Interviewer: Which part of the target does the binder cover?

Designer: It covers a patch of helices and loops. On the target, Asp20 and His22 sit in a loop, and Gln24, Thr25, Leu28, Tyr29, Arg31 and Leu32 follow along a helix. Thr62 and Arg63 lie on a second helix, with Leu69 and Val72 on another helical stretch. So the surface mixes a greasy centre with polar and charged edges. The target is a bacterial MerR family transcriptional regulator, possibly just one domain of it; proteins of this family bind DNA.

Interviewer: Here are the sequences, numbered straight along each chain rather than by an antibody scheme.
Target: MEHRQDEPVYVISIAAKLCDMHPQTLRLYERLGLVKPRRMDNRNRLYSDEDINRLRQIQRLTRDLGVNLAGVEVILNLLEQMEQMRAEMQAELDRLRAELAKRS
Starting nanobody, the first baseline: QVQLVESGGGLVQAGGSLRLSCAASGFTVGNYNMYWYRQAPGKEREWVAAIHLIDDITEYADSVKGRFTISRDNAKNTVYLQMNSLKPEDTAVYYCYVSIGEEYWGQGTQVTVSA

Co-folded model of the target and the binder:
């Protein structure tokens, strides 16, 4: 079944399995602001594919590289900024290509 | 090979204290999130406490907050659960747990709190 990368689809138990993490670690990461799943009600959370990818990145930073909380926060923010820059550059390239196509 | 061996359980009167130990082998406890669970007779196994890699942040189930403390001693490769102000409701088999690609559980240690 196909869905958007930002569509919230996974309950916490499934998300935990997909990330090789414990559900309590996912709850901690939410409280720390490292991941922001959609709350369906007071106790239920749904994670998207984007959330899963972010959690896997946190796993690499913590378990594989030994990065502390401050480092994880900085690195995740930098990765977000880099993706924003990439997306803006791609949008400008697409605009310029469309302009060139009009002039031919 | 990954192994977890719990110890320190026993019989204690309500209001008493126990310290559980989880001796680990086959991995370094300081490199992984570590957890305690418990299972009372006829009930499902429930999470009790966590100590996380990220800044050694600790977390507790609401039923034990303020009474239990998880810690680790990396030199001894051991995780502890200090249990204070014990209640009969804390009676259970206590398990140490880690996930290292696969889930690993200890054999459990019995804690019995008499009224």
Where do the judgements come from?

Designer: From computation, not the bench. A structure prediction model scores the interface of each variant, and the binding changes are read from that score. The structures are modelled too, and whether any design really binds is unknown.

Interviewer: The first design is Asn33Asp + Tyr35Phe, both in CDR1. Is it worth pursuing for binding?

Designer: In the baseline, Asn33 only grazes target Thr25, while Tyr35 rests against His22 and hydrogen-bonds to Thr25. Yes, the pair is predicted to bind better, and both replacements carry forward. Asp33 now hydrogen-bonds to Thr25, and Phe35 keeps the His22 contact without the hydrogen bond. Perhaps Asp33 makes up for the bond Tyr35 gave, but the two effects can't be separated.

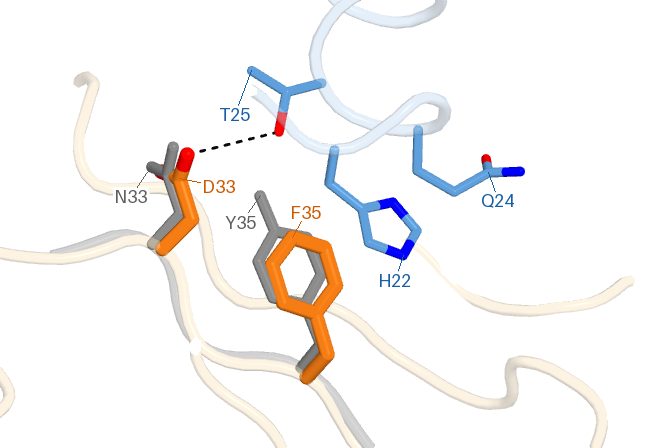
Asn33Asp + Tyr35Phe near target residues His22, Gln24 and Thr25, with the old side chains in gray, the new ones in orange and the target in blue. Here and below, any dashes link polar atoms that lie close in one sampled model; the text counts only contacts that most of the models share.

Interviewer: Next, Tyr32Arg in CDR1 + Ser99Leu in CDR3. Would this be preferred over the baseline?

Designer: Tyr32 lies against target Arg63, and Ser99 hydrogen-bonds to Asp20. Yes, it is predicted to engage the target better, so Arg32 and Leu99 join the baseline. Leu99 now covers Asp20 and Met21, and its larger nonpolar side chain may suit Met21. Arg32 still touches Arg63, although two positive charges sit close together there, so its own contribution is unclear.

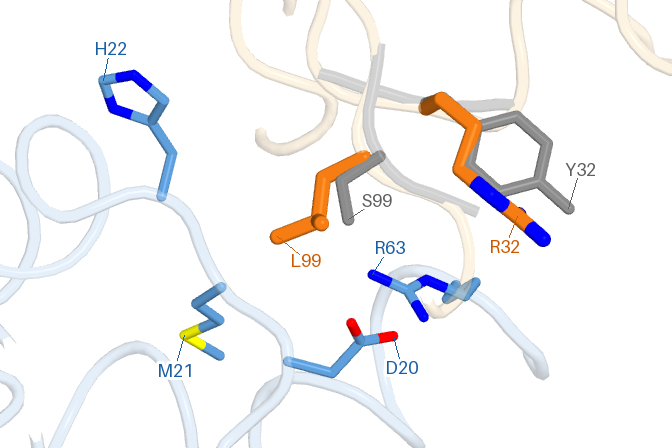
Tyr32Arg + Ser99Leu near target residues Asp20, Met21, His22 and Arg63.

Interviewer: Now two CDR2 replacements, Leu53Asn + Glu59Ile. Keep the design or drop it?

Designer: Leu53 sits on target Thr62 and Arg63. Glu59 lies along Leu28 and forms a salt bridge with Arg31. Drop it; binding is predicted to suffer, and the baseline stands. Asn53 makes only slight contact with Thr62 and Arg63. Ile59 reaches Gln24 and Leu28 but, having no charge, can't pair with Arg31, which probably contributes. Nearby, His52 trades Thr25 for Tyr29 and Leu69.

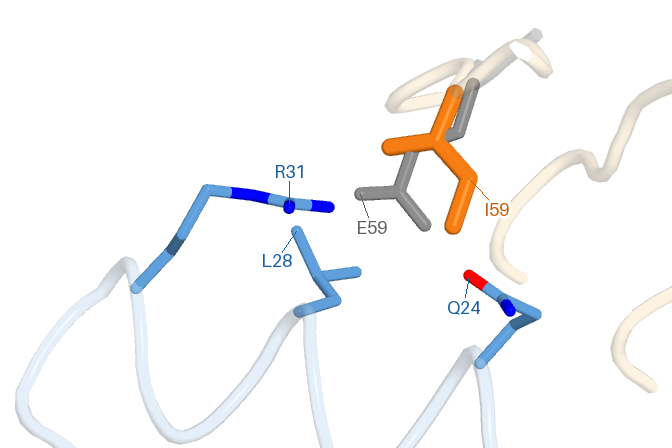
Glu59Ile near target residues Gln24, Leu28 and Arg31.

Interviewer: Asp33His + Leu53Asn comes next. Is that one worth pursuing?

Designer: Asp33 hydrogen-bonds to target Thr25, and Leu53 covers Thr62 and Arg63. No, it is predicted to bind far worse, so neither replacement is kept. His33 touches Thr25 without the hydrogen bond. Asn53 gains a hydrogen bond to Thr62 but leaves Arg63, and the binder's Ile54 loses Tyr29. Those changes look modest beside so large a predicted drop, so the contacts explain it only in part.

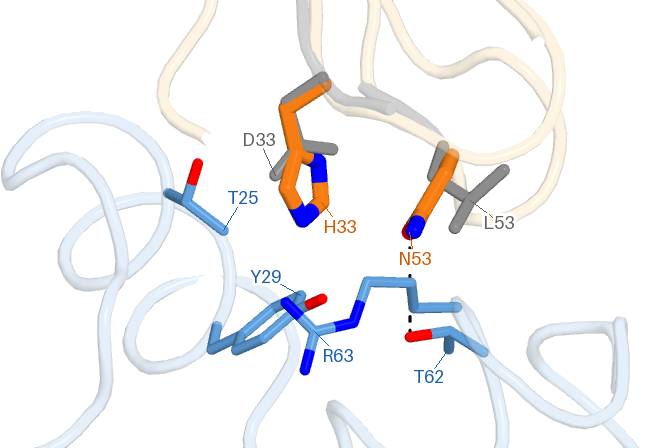
Asp33His + Leu53Asn near target residues Thr25, Tyr29, Thr62 and Arg63.

Interviewer: What about Phe35Leu + Tyr97Arg? Would it be preferred over the baseline?

Designer: Both old side chains rest against target His22, Phe35 from CDR1 and Tyr97 from CDR3. No, the baseline is predicted to bind better. Leu35 and Arg97 still touch His22, and Leu99 now reaches it too, but Tyr37 loses its hydrogen bond there. Two aromatic rings beside His22 have been replaced by side chains without one, which may be the cost.

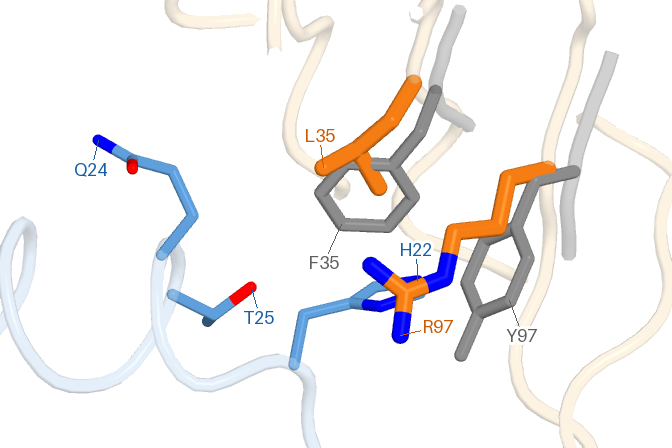
Phe35Leu + Tyr97Arg near target residues His22, Gln24 and Thr25.

Interviewer: Arg32His + Ile54Lys: keep or drop?

Designer: Arg32 lies against target Arg63, while Ile54, in CDR2, fills a spot between Tyr29, Thr62 and Leu69. Drop it; the predicted loss is large. Lys54 now just brushes Gly66, and His32 has no lasting contact. His52 also shifts away from Thr25, and Gly101 loses its backbone hydrogen bond to Asp20. A charged lysine is probably a poor match for the greasy spot that isoleucine filled, though His32 came along with it.

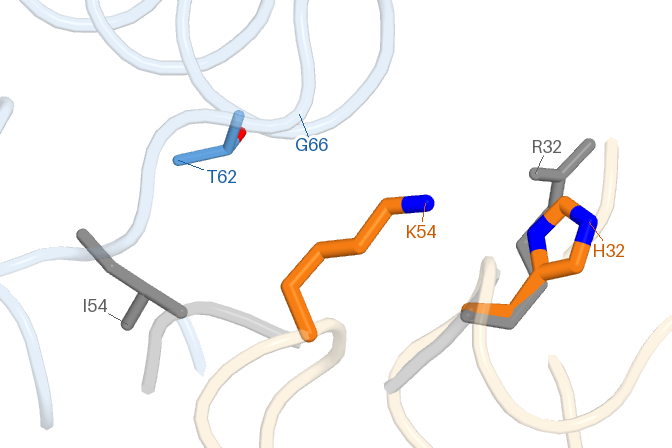
Arg32His + Ile54Lys, with the old binder laid onto the new pose, near target residues Thr62 and Gly66.

Interviewer: Asp33Ser + Asp55Gly removes two acidic side chains. Is it worth pursuing?

Designer: Asp33 hydrogen-bonds to target Thr25. Asp55, in CDR2, touches Asn68 and Leu69, and its side chain hydrogen-bonds to the backbone of Leu69. No, it is predicted to bind far worse, and the baseline is unchanged. Ser33 makes only a faint contact with Thr25, and Gly55 makes no steady one. With no side chain, glycine can't replace the bond to Leu69, a likely part of the loss.

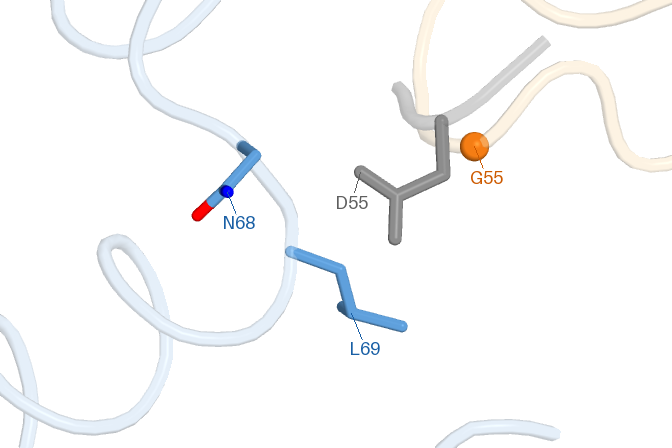
Asp55Gly near target residues Asn68 and Leu69.

Interviewer: Then Asp55Tyr + Tyr97Phe. Would it be preferred for engaging the target?

Designer: Asp55 holds Asn68 and the Leu69 backbone, as before, and Tyr97 rests against target His22. No, the baseline is predicted to bind far better. Phe97 keeps the His22 contact. Tyr55 still touches Leu69, but the hydrogen bond and the Asn68 contact are gone. The bulkier, uncharged tyrosine may not fit the place aspartate held.

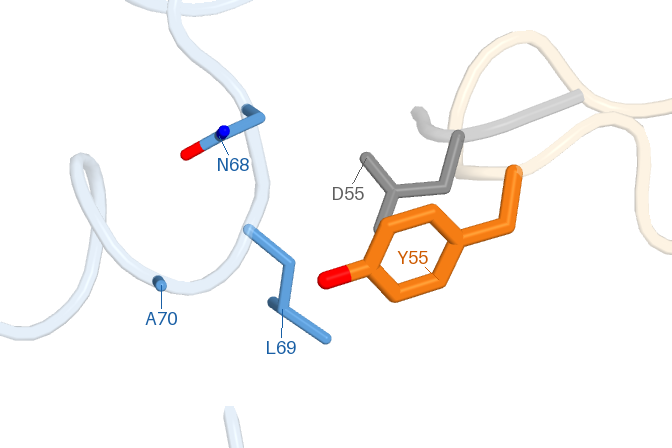
Asp55Tyr, from the design that also carries Tyr97Phe, near target residues Asn68, Leu69 and Ala70.

Interviewer: The same Asp55Tyr, now with Leu99Lys. Keep it or drop it?

Designer: Here Asp55 gives up the same Asn68 and Leu69 contacts, and Leu99 gives up target Asp20 and Met21. Drop it; binding is expected to be far weaker. The model doesn't settle on a reliable placement, so there are no new contacts to interpret. Losing aspartate's bond to Leu69 may matter again, but lysine's share can't be told.

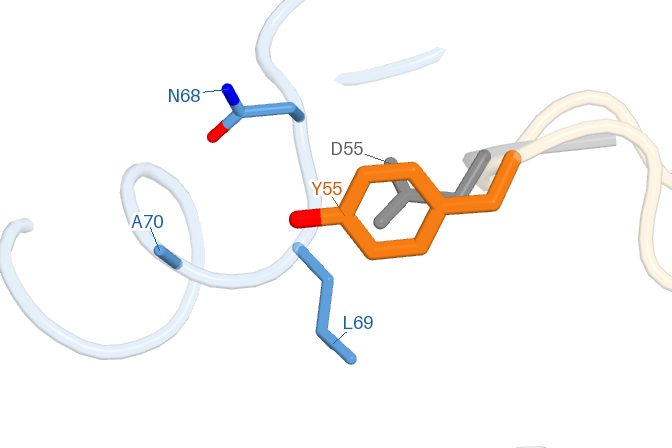
Asp55Tyr, from the design that also carries Leu99Lys, near target residues Asn68, Leu69 and Ala70.

Interviewer: Asp55Thr + Gly101Met. Is this variant worth pursuing?

Designer: Asp55 is the residue bonded to the Leu69 backbone, and Gly101, in CDR3, uses its own backbone to hydrogen-bond to target Asp20. No, the prediction is far worse binding, and the baseline holds. Again the modelled placement is too uncertain to read contacts from. Threonine is polar but lacks aspartate's charge, which may count against it; the effect of Met101 is unknown.

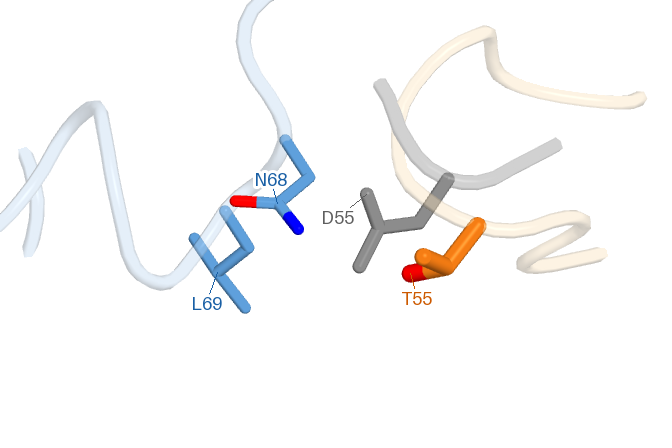
Asp55Thr near target residues Asn68 and Leu69.

Interviewer: Phe35Tyr + Ile54Thr brings back the original Tyr35. Would it be preferred over the baseline?

Designer: Phe35 rests against target His22, and Ile54 against Tyr29, Thr62 and Leu69. No, it is predicted to bind far worse. Tyr35 regains its hydrogen bond to Thr25, and Thr54 forms one to Tyr29 while still touching Leu69. But Thr54 leaves Thr62, and the hydrogen bonds from His52 to Thr25 and from Gly101 to Asp20 disappear. A smaller, more polar side chain at 54 probably fills the greasy spot less well.

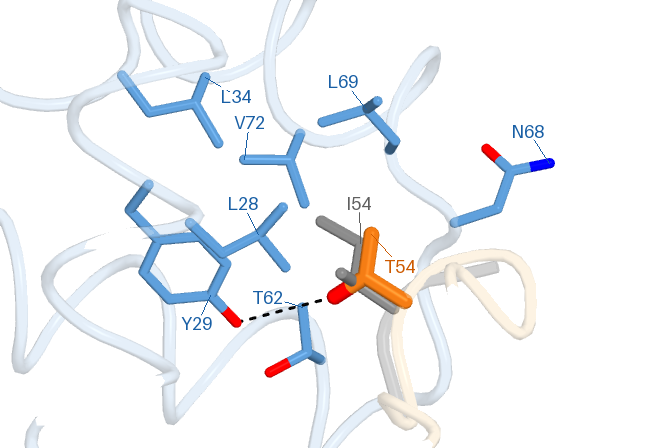
Ile54Thr near target residues Leu28, Tyr29, Leu34, Thr62, Asn68, Leu69 and Val72.

Interviewer: Asn31Gln in CDR1 + Asp55Tyr: keep or drop?

Designer: Asn31 has only a passing contact with target Arg63, and Asp55 makes its usual contacts with Asn68 and Leu69. Drop it; a large loss of binding is predicted. Gln31 touches Arg63 as lightly as asparagine did. Tyr55 keeps Leu69 but loses Asn68 and the hydrogen bond, so the change at 55 is the likelier cause.

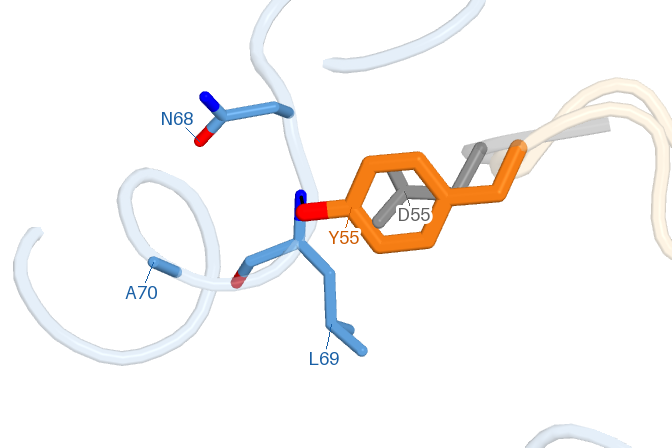
Asp55Tyr, from the design that also carries Asn31Gln, near target residues Asn68, Leu69 and Ala70.

Interviewer: Phe35Trp + Leu53Gln. Is it worth pursuing for binding?

Designer: Phe35 sits on target His22, and Leu53 on Thr62 and Arg63. Not for binding; it is predicted to be about unchanged, so the baseline stays. Trp35 spans His22 and Gln24. Gln53 keeps both old contacts and its side chain hydrogen-bonds to the Thr62 backbone. Against that, His52 loses its bond to Thr25, and Glu59 swaps contact with Leu28 for a hydrogen bond to Gln24. Gains and losses may simply cancel.

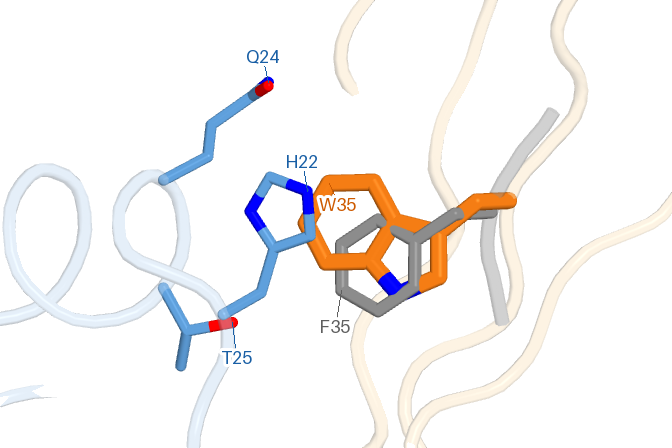
Phe35Trp, from the design that also carries Leu53Gln, near target residues His22, Gln24 and Thr25.

Interviewer: Now two in CDR3, Tyr97His + Ile100Leu. Would this be preferred?

Designer: Tyr97 rests against target His22, and Ile100 only skims Asp20. No; neither version is predicted to bind better, and the baseline remains. His97 touches His22 more lightly, and Leu100 skims Asp20 as before. Leu99 picks up His22, which may compensate, while His52 loses its hydrogen bond to Thr25.

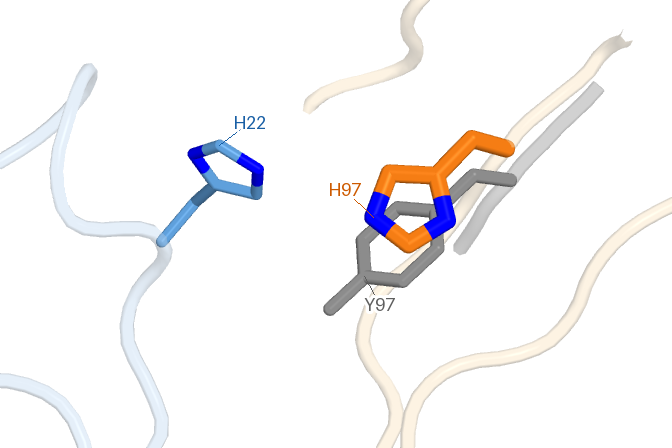
Tyr97His near target residue His22.

Interviewer: Asp33Tyr + Glu59Met: keep or drop?

Designer: Asp33 hydrogen-bonds to target Thr25; Glu59 touches Leu28 and pairs with Arg31. Drop it; binding is predicted to fall sharply. The modelled placement is unreliable, so no new contacts can be described. Methionine has no charge to offer Arg31, a plausible part of the loss, but Tyr33 may be equally involved.

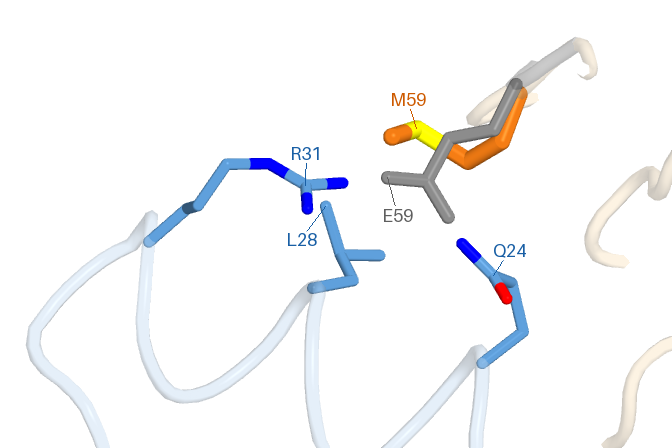
Glu59Met, with the variant laid onto the earlier design's pose, near target residues Gln24, Leu28 and Arg31.

Interviewer: Phe35Tyr returns, this time with Leu99Gly. Is it worth pursuing?

Designer: Phe35 covers target His22, and Leu99 covers Asp20 and Met21. No, it is predicted to bind worse. Tyr35 keeps His22 and adds a hydrogen bond to Thr25, yet Gly99 barely meets Asp20 and misses Met21. Losing leucine's nonpolar side chain is a reasonable explanation, though Tyr35 isn't cleared.

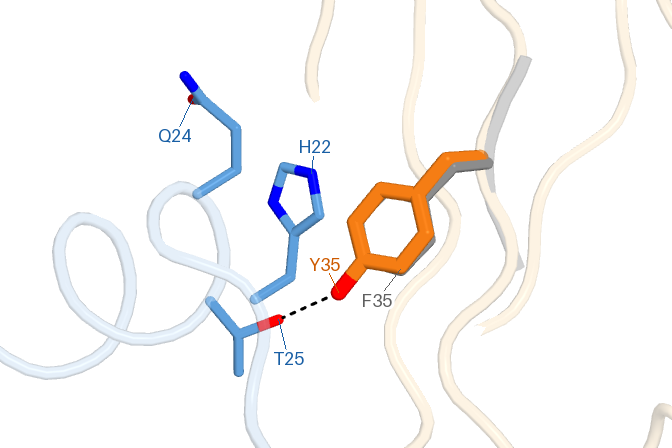
Phe35Tyr near target residues His22, Gln24 and Thr25.

Interviewer: Leu53Phe + Ile100Val. Would it be preferred over the baseline?

Designer: Leu53 lies on target Thr62 and Arg63, and Ile100 skims Asp20. No, the baseline is predicted to bind far better. Phe53 keeps both contacts, while Val100 has none that lasts. Elsewhere, His52 loses its bond to Thr25, Ile54 loses Tyr29 and Gly101 loses Asp20. The contacts show a wider disturbance but not which replacement sets it off.

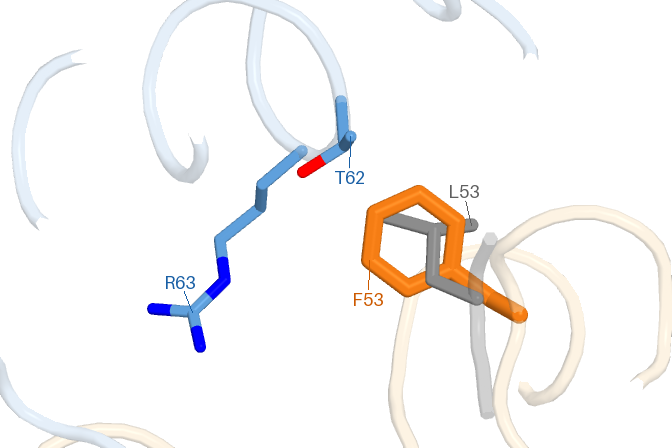
Leu53Phe near target residues Thr62 and Arg63.

Interviewer: Phe35Trp again, now with Asp55Leu. Keep it or drop it?

Designer: Phe35 rests on target His22, and Asp55 holds Asn68 and the Leu69 backbone. Drop it; binding is predicted to suffer. Trp35 again spans His22 and Gln24, but Leu55 keeps only Leu69, without the hydrogen bond. Ile54 also loses Thr62. Since Trp35 was roughly neutral beside Gln53, the loss of aspartate is the likelier problem, though not a proven one.

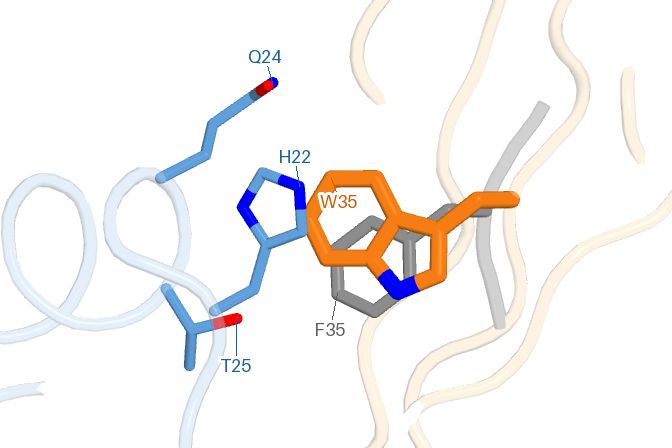
Phe35Trp, from the design that also carries Asp55Leu, near target residues His22, Gln24 and Thr25.

Interviewer: And Phe35Val + Gly101Arg. Is that variant worth pursuing?

Designer: Phe35 sits on target His22, and Gly101's backbone hydrogen-bonds to Asp20. No, it is predicted to bind worse. Arg101 keeps that backbone bond, and Val35 still touches His22. Valine is smaller and not aromatic, so it may cover His22 less well, but Arg101 can't be ruled out.

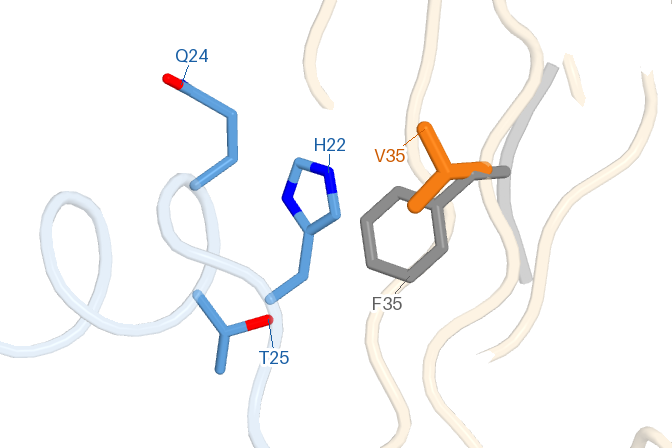
Phe35Val near target residues His22, Gln24 and Thr25.

Interviewer: So which design ends up as the overall best?

Designer: The one carrying Tyr32Arg, Asn33Asp, Tyr35Phe and Ser99Leu. It is predicted to bind far better than the start, with moderate confidence in its modelled interface.
Final design: QVQLVESGGGLVQAGGSLRLSCAASGFTVGNRDMFWYRQAPGKEREWVAAIHLIDDITEYADSVKGRFTISRDNAKNTVYLQMNSLKPEDTAVYYCYVLIGEEYWGQGTQVTVSA

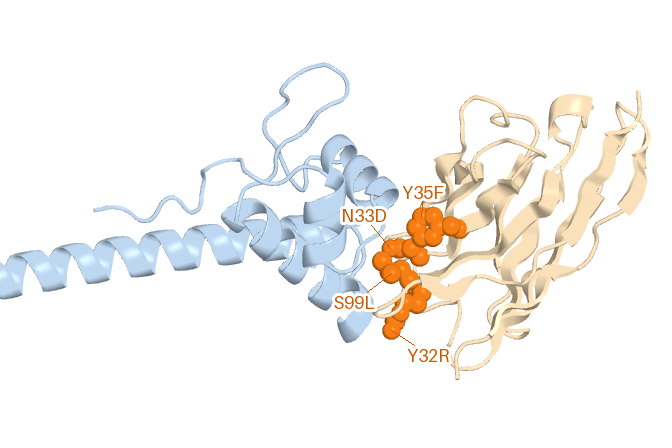
The whole final complex, with the target in pale blue, the binder in pale orange and the side chains that differ from the start as orange spheres.

Interviewer: What does this target want from a binder?

Designer: The predictions favor an aspartate at 55, bonded to the Leu69 backbone. Glycine, threonine, leucine and tyrosine all lose there, mostly by a wide margin, though always alongside a second replacement. Beside it, position 54 favors a greasy isoleucine against Tyr29, Thr62 and Leu69; lysine and threonine both come with large losses.

Interviewer: And the rest of the surface?

Designer: Position 33 favors aspartate facing Thr25, and 59 favors glutamate, which pairs with Arg31. Every replacement tried for either one loses, again in pairs. Position 35 favors an aromatic ring against His22: phenylalanine is in the best design and tryptophan can be neutral, while leucine and valine appear only in weaker designs. Position 99 favors leucine over Asp20 and Met21, rather than glycine or lysine.

Interviewer: Where is the advice less firm?

Designer: At 53, leucine is the safe choice. Glutamine looks tolerable, but asparagine and phenylalanine come with losses, and no simple rule covers them all. At 97, histidine seems acceptable in place of tyrosine. Arg32 belongs to the best design, yet its closeness to Arg63 leaves its value open. What to avoid, as the predictions have it, is giving up the acidic side chains at 33, 55 and 59, or putting polar or charged ones into the greasy spot at 54. Testing these replacements singly would show which of them truly matter.